The target was bacterial thioredoxin: MSAEESAVKAVDGGSFAAAVIERSAQLPVLVDFWAEWCGPCKAVAPVLEELAARHAGKLEVVKLDVDASRDCAVEHAITGIPTVILFKDGQPVARETGALPLEQYAALVQPHLS

The starting nanobody, numbered sequentially along its chain, was: QVQLQESGGGLVQAGGSLRLSCTASGRDFIIPEMGWFRQAPGKDREFVAAIRWKGGKTDNAGSVKGRFTISRDNAKNTVYLQMNSLKPEDTAVYYCAALVKYPDNPFMVQEYWGQGTQVTVSS

Predicted complex (target, then binder):
């Protein structure tokens, strides 16, 4: 397992429509809303990497820096971080705030996988 | 609820100095980290500096390293940004920010922002 390769790719407010909304018509997209100076966000990052790897081909996981993309974070009502939102067919279908164990994220996404 | 009040912005000639202050107020919270961000017109908000409440560890963006120093006064819940050797490219609205942790949810933080203070560096 290479520490230099990440299954979780960064998106921003400019790429959100294509990388998340339109992409979610093909397979569900889980967006990790995070910030560089957020300890819990960084603690959960390896958990979300594992989630992405476990569901390769069935789920895409991306991350968005809420400090760099403030308008996007506000549009999605992000008040606490980390927050994940699952998009399917262009719509948010699940969300959860706080750093969670892997199996809780897995349970969050499982009903929406095809 | 946390409120942040910035002060100290203004107009200064290139090469000059300014000191920004930010005071946090509110109840029933822990602020593990406070910092400064800035936003120039038409650009994304960018990180400038942060200081950890416990231990006082600081972090600075590369573009301001060696010129800006963040410090704190725990008794006043106040952080300072000392800005030296100012350049026209430092012109921006500077925002104070705090990461807030509440005892009943240790697995997340909430970001709070001040209203911003304008810094203008003339050539």
């Amino acid at each position: 397992m290479s520490a230099e390769e990440s299954a979780v790719k960064a998106v921003d407010g400019g790429s959100f429509a294509a990388a998340v909304i339109e992409r979610s018509a093909q397979l569900p997209v889980l967006v990790d809303f995070w910030a560089e100076w957020c300890g819990p966000c960084k603690a959960v990052a390896p958990v979300l990497e594992e989630l992405a790897a476990r569901h390769a081909g069935k789920l895409e996981v991306v991350k968005l820096d809420v400090d760099a993309s403030r308008d996007c974070a506000v549009e999605h009502a992000i008040t606490g971080i980390p927050t994940v939102i699952l998009f399917k067919d262009g719509q948010p279908v699940a969300r959860e705030t706080g750093a969670l164990p892997l199996e809780q994220y897995a349970a969050l996404v499982q009903p929406h996988l095809s | 609820q946390v409120q942040l009040q910035e002060s100290g912005g203004g107009l200064v000639q290139a090469g000059g100095s300014l000191r920004l202050s930010c005071t946090a107020s509110g109840r029933d919270f822990i602020i593990p980290e406070m910092g400064w961000f800035r936003q120039a017109p038409g650009k994304d908000r960018e990180f400038v500096a942060a200081i950890r409440w416990k231990g006082g560890k600081t972090d600075n963006a590369g573009s301001v390293k060696g010129r800006f120093t963040i410090s704190r006064d725990n008794a006043k819940n106040t952080v300072y940004l000392q800005m030296n050797s100012l350049k026209p490219e430092d012109t921006a609205v500077y925002y104070c920010a705090a990461l807030v942790k509440y005892p009943d949810n240790p697995f997340m933080v909430q970001e709070y922002w001040g209203q911003g203070t304008q810094v203008t560096v003339s050539s």

All structures and binding effects described here were predicted by a model, not measured in a laboratory.

Round 1 tried p.Ala98Gly in CDR3, and predicted binding was much weaker. The alanine had only grazed target Trp37, yet with glycine the model could not place the nanobody reliably. So slight a contact hardly explained the loss; glycine may have loosened the base of the loop. The starting design remained the current lead.

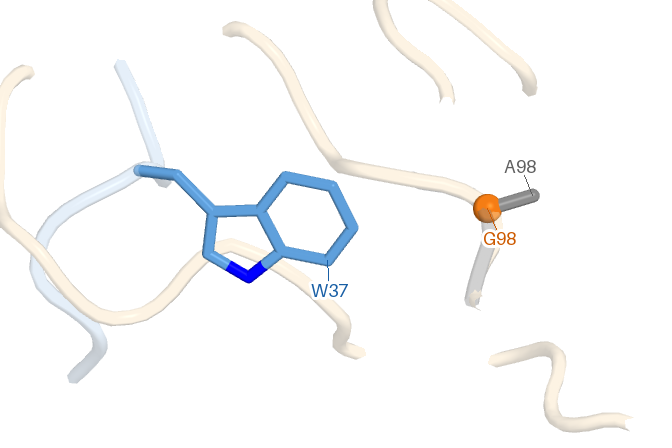
The p.Ala98Gly variant laid onto the earlier pose near target Trp37, with the old side chain gray, the new one orange and target residues blue. Throughout, dashed lines are the polar contacts of just the one model drawn; the discussion ignores those that don't recur across predictions.

With p.Phe107Asp in CDR3, round 2 improved the modelled interface. Both residues made a backbone-to-backbone hydrogen bond with target Ala99, while packing moved from that alanine to target Gly98. This small difference did not clearly account for the gain. The swap was carried forward.

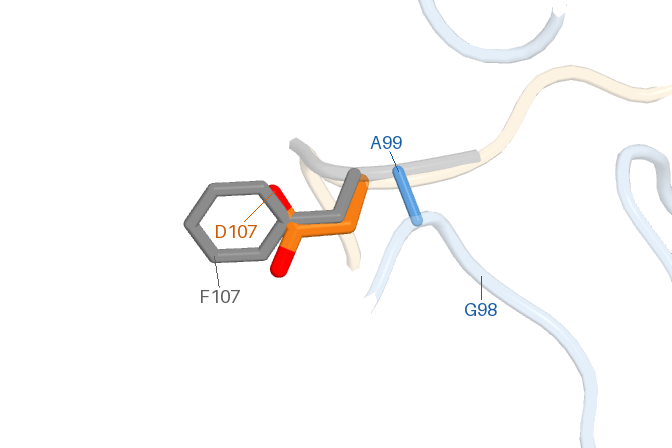
The p.Phe107Asp swap beside target Gly98 and Ala99.

Round 3 introduced p.Glu33Tyr in CDR1 and greatly reduced predicted binding. Tyrosine lay against target Trp37 just as glutamate had, so the contacts left the drop unexplained, although added bulk or lost charge may have mattered. The swap was discarded.

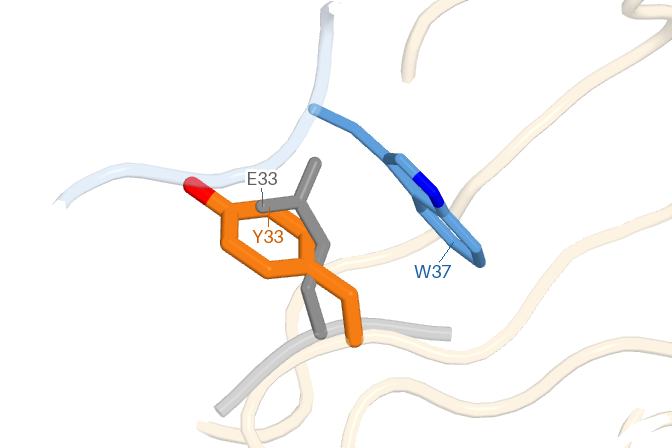
The p.Glu33Tyr swap beside target Trp37.

In round 4, p.Glu33Pro made the nanobody far less likely to bind, by the model. Glutamate had rested on target Trp37, whereas the proline variant had no dependable pose. Proline restricts the backbone and may have distorted CDR1. The current lead kept Glu33.

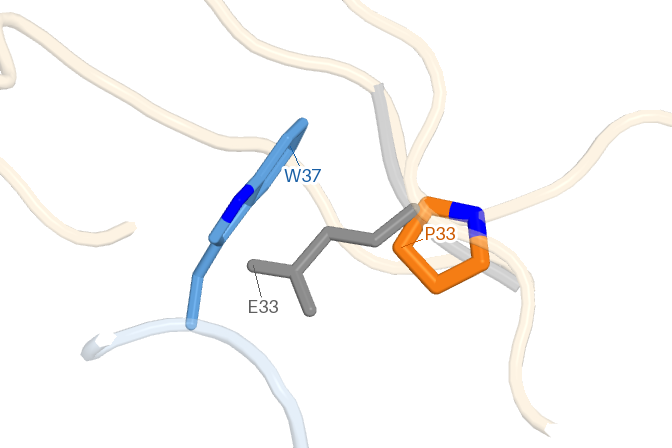
The p.Glu33Pro variant laid onto the earlier pose, with target Trp37.

Round 5 tested p.Leu99Arg in CDR3, leaving predicted binding essentially unchanged. Arginine kept leucine's contact with target Trp37 and formed a salt bridge to target Asp67, but sat near the like charge of target Arg70. The pose shifted: binder Pro32 reached target Trp37, while binder Glu33 left that ring for a salt bridge with target Arg70, close to the negative Asp67. Binder Phe37 lost its contacts with target Trp37 and Asp67. Gains and losses may have cancelled, and the swap was not kept.

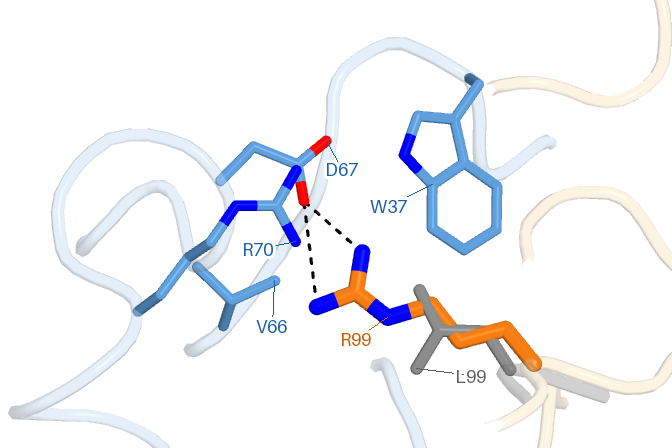
The p.Leu99Arg swap, with the old binder laid onto the new pose, near target Trp37, Val66, Asp67 and Arg70.

After p.Glu111Asp in CDR3, in round 6, the modelled interface deteriorated sharply. Glutamate, though close to target Asp67, had hydrogen-bonded to the target's Trp37, paired with its Arg70 and touched its Ile81. Aspartate gave no trustworthy placement. It has the same charge but is one methylene shorter, which suggested that reach mattered in this pose. The current lead stood.

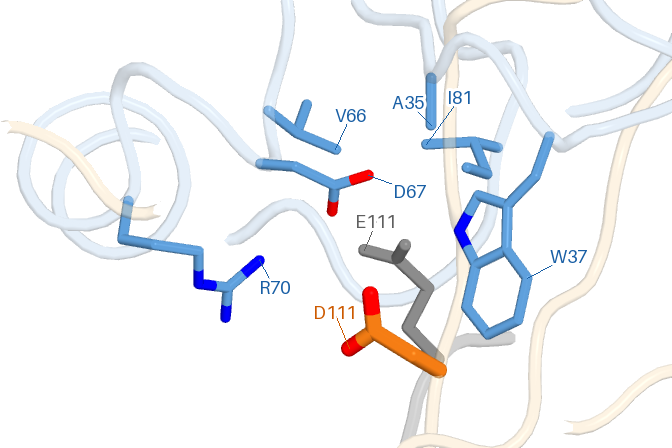
The p.Glu111Asp variant laid onto the earlier pose, with target residues including Trp37, Asp67, Arg70 and Ile81.

Round 7 brought p.Leu99Trp, and predicted binding was much stronger. Leucine had touched only target Trp37; tryptophan also reached target Ile78, Thr79, Gly80 and Ile81. Its broad indole probably covered this largely nonpolar patch better. The pose shifted, bringing binder Pro32 onto target Trp37 and binder Glu33 into a salt bridge with target Arg70, near Asp67. Binder Phe37 left target Trp37 and Asp67, and binder Arg45 moved away from the like charge of target Arg70. This variant became the current lead.

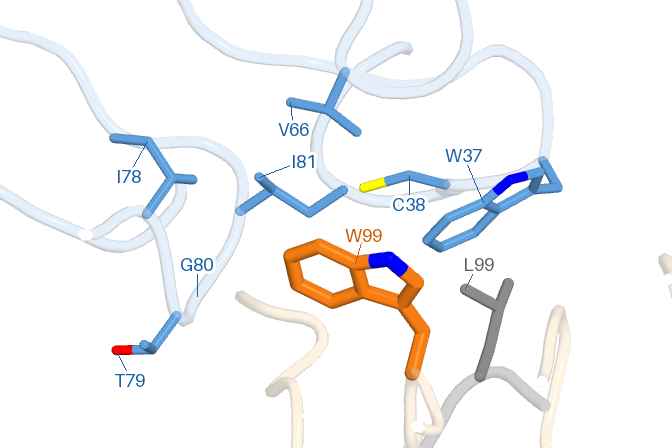
The p.Leu99Trp swap among target Trp37, Cys38, Val66 and Ile78 through Ile81.

The swap in round 8, p.Glu111Tyr, severely reduced predicted binding. In the shifted pose, binder Glu111 had lain against target Thr79 and shared a backbone hydrogen bond with it. With tyrosine the model settled on no reliable arrangement, leaving no contacts to explain the loss. The swap was dropped.

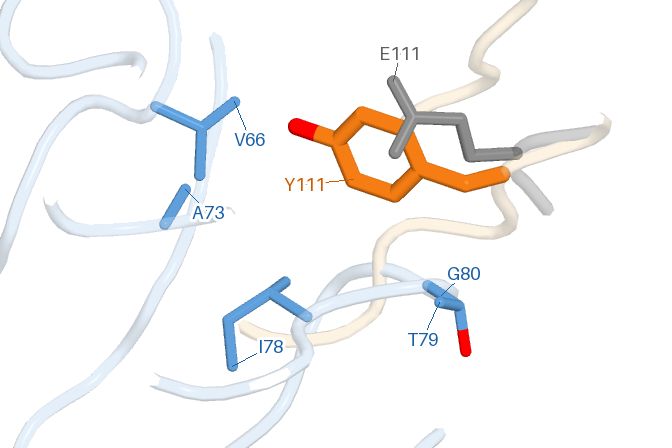
The p.Glu111Tyr variant laid onto the earlier pose, with target Val66, Ala73, Ile78, Thr79 and Gly80.

Round 9 tried p.Asp107Thr, and the modelled interface fared about the same. Threonine lost aspartate's packing against target Ala99 but preserved the backbone hydrogen bond to it, which seemed the more important interaction. The current lead retained Asp107.

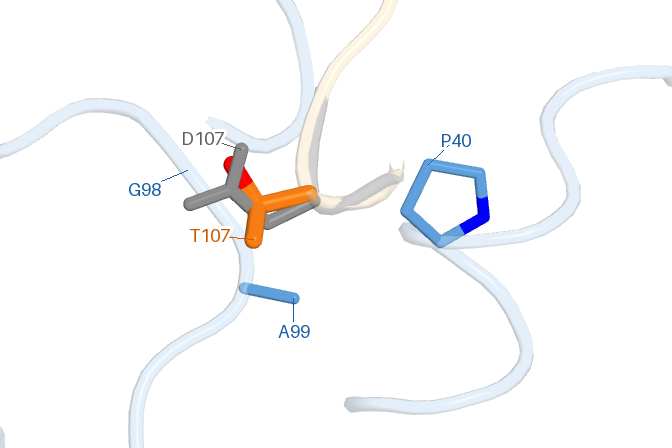
The p.Asp107Thr swap near target Pro40, Gly98 and Ala99.

In round 10, p.Glu111Phe made the design more likely to bind, by the model. Phenylalanine kept both the backbone hydrogen bond and the packing with target Thr79, while binder Trp99 traded contact with that threonine for target Val66. With glutamate's salt bridge already gone in this pose, a nonpolar side chain plausibly suited the site better. Tyrosine's extra hydroxyl may have been hard to accommodate, though no contact showed this. Phe111 joined the current lead.

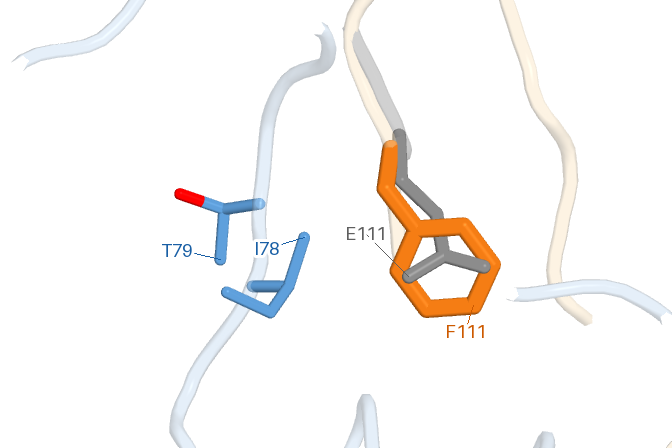
The p.Glu111Phe swap beside target Ile78 and Thr79.

Round 11 made the CDR3 swap p.Tyr102Phe, with no appreciable change in predicted binding. Neither ring touched the target consistently, so the hydroxyl probably had little to do at the interface. Tyr102 stayed.

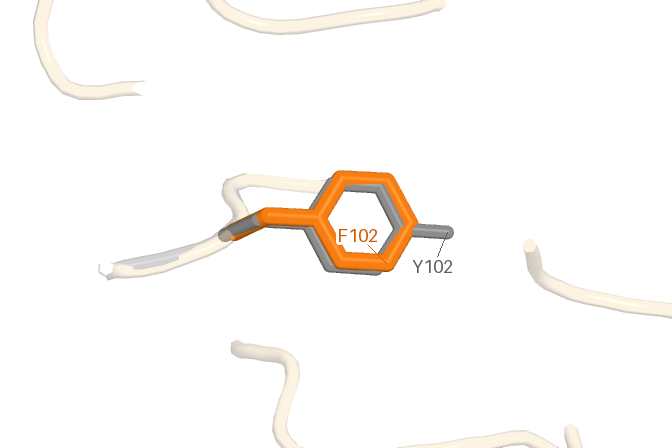
The p.Tyr102Phe swap, with no target residue close enough to be drawn.

With p.Asp107Phe in round 12, predicted binding held level. The restored phenylalanine made the same backbone hydrogen bond to target Ala99. Aspartate's advantage in round 2 thus appeared to depend on the earlier pose or sequence. The current lead was unchanged.

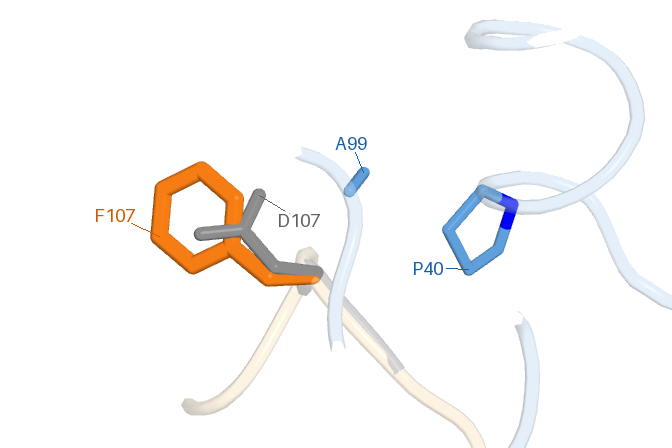
The p.Asp107Phe swap near target Pro40 and Ala99.

Round 13 tested p.Asp59His in CDR2, and predicted binding was weaker. Aspartate had formed a salt bridge with target Arg70, which histidine scarcely brushed. Losing that charge pair was the likely cost, and the binder kept Asp59.

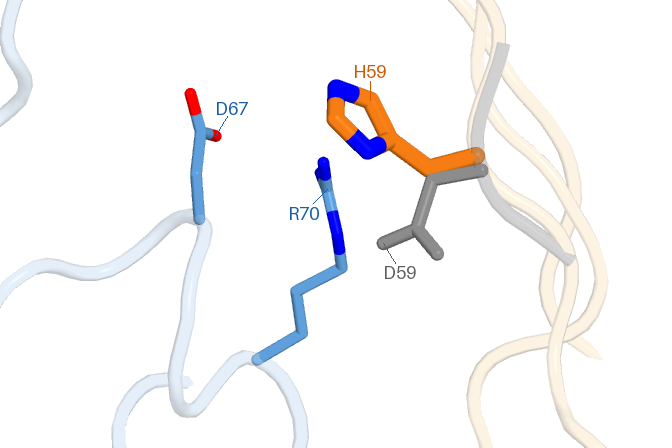
The p.Asp59His swap near target Asp67 and Arg70.

In round 14, p.Asp107Leu left the design about as likely to bind, by the model. The backbone hydrogen bond to target Ala99 survived again, consistent with a position that worked mainly through its main chain. Leucine was not adopted.

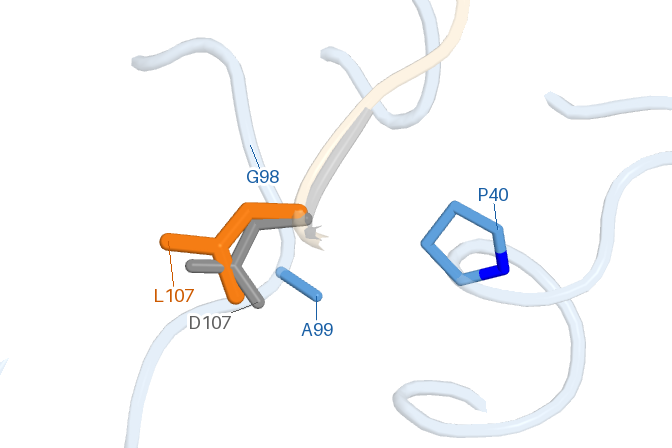
The p.Asp107Leu swap near target Pro40, Gly98 and Ala99.

Round 15 introduced p.Phe111Leu, and the modelled interface neither improved nor deteriorated noticeably. Leucine reproduced phenylalanine's packing and backbone hydrogen bond with target Thr79, suggesting that a nonpolar side chain sufficed without an aromatic ring. The current lead kept Phe111.

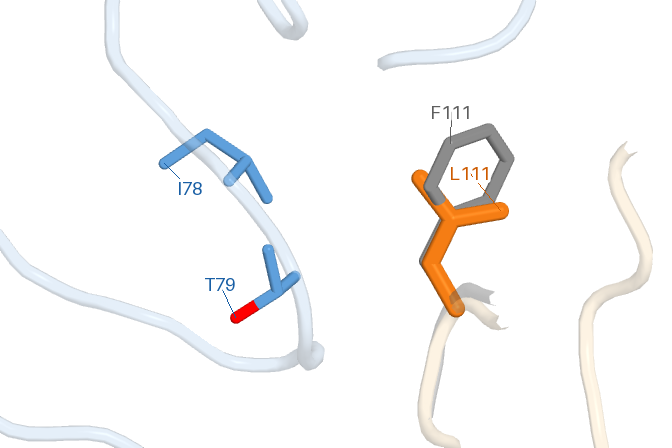
The p.Phe111Leu swap beside target Ile78 and Thr79.

For p.Pro32Ile in CDR1, in round 16, predicted binding was about the same. Isoleucine leaned on target Trp37 as proline had, so proline's rigid ring seemed unnecessary for that contact. The swap was set aside.

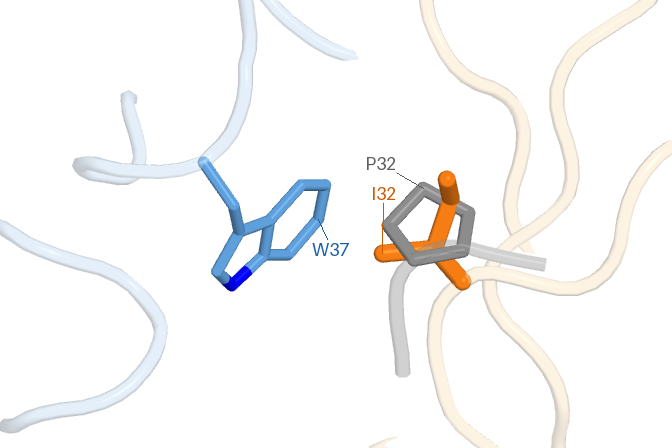
The p.Pro32Ile swap beside target Trp37.

Round 17 tried p.Val109Phe in CDR3, and the modelled interface deteriorated. Phenylalanine retained valine's contact with target Trp37 and its backbone hydrogen bond to target Ile81, and also reached target Cys38 and Pro40. The added contact did not help, perhaps because the ring crowded this target loop, or because branched valine better supported an extended backbone. Val109 was retained.

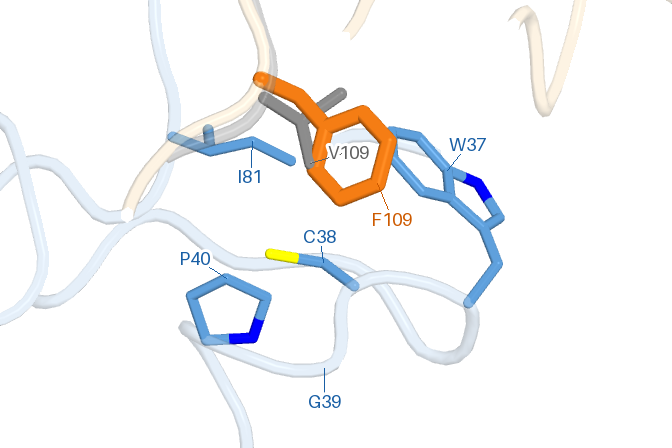
The p.Val109Phe swap among target Trp37, Cys38, Gly39, Pro40 and Ile81.

The best design overall came from round 10 and carried p.Leu99Trp, p.Phe107Asp and p.Glu111Phe. Its interface was modelled with confidence, and its predicted binding was much stronger than that of the starting nanobody.

Its sequence was: QVQLQESGGGLVQAGGSLRLSCTASGRDFIIPEMGWFRQAPGKDREFVAAIRWKGGKTDNAGSVKGRFTISRDNAKNTVYLQMNSLKPEDTAVYYCAAWVKYPDNPDMVQFYWGQGTQVTVSS

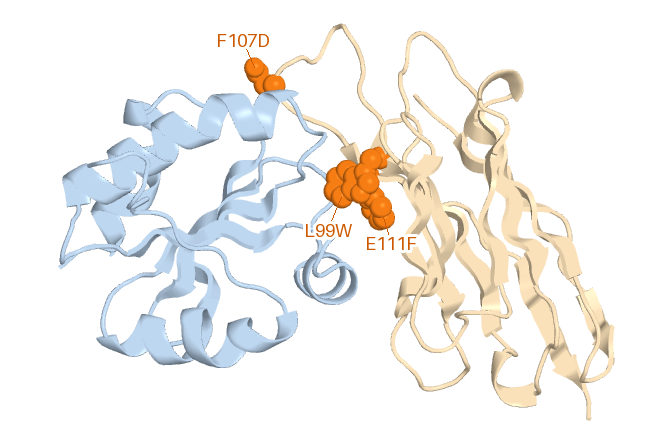
The whole final complex, with the target pale blue, the binder pale orange and side chains that differ from the start as orange spheres.

The predictions favored a binder that surrounded target Trp37 and covered the neighboring nonpolar surface. Tryptophan at binder position 99 gave the largest gain, finally contacting target Trp37, Val66, Gly80 and Ile81, while binder Pro32, Glu33, Arg52 and Val109 also met the target's indole. Backbone hydrogen bonds joined binder positions 107, 109 and 111 to target Ala99, Ile81 and Thr79, respectively. In that pose, position 107 tolerated varied side chains, 109 favored compact valine, and 111 favored nonpolar phenylalanine or leucine. Complementary charges completed the modelled site, with binder Glu33 and Asp59 paired with target Arg70, and binder Arg52, which was never varied, with target Asp67. The predictions argued against replacing either acid, against glycine at binder position 98, and against phenylalanine at 109. At 111 they disfavored tyrosine and, in the earlier pose, aspartate.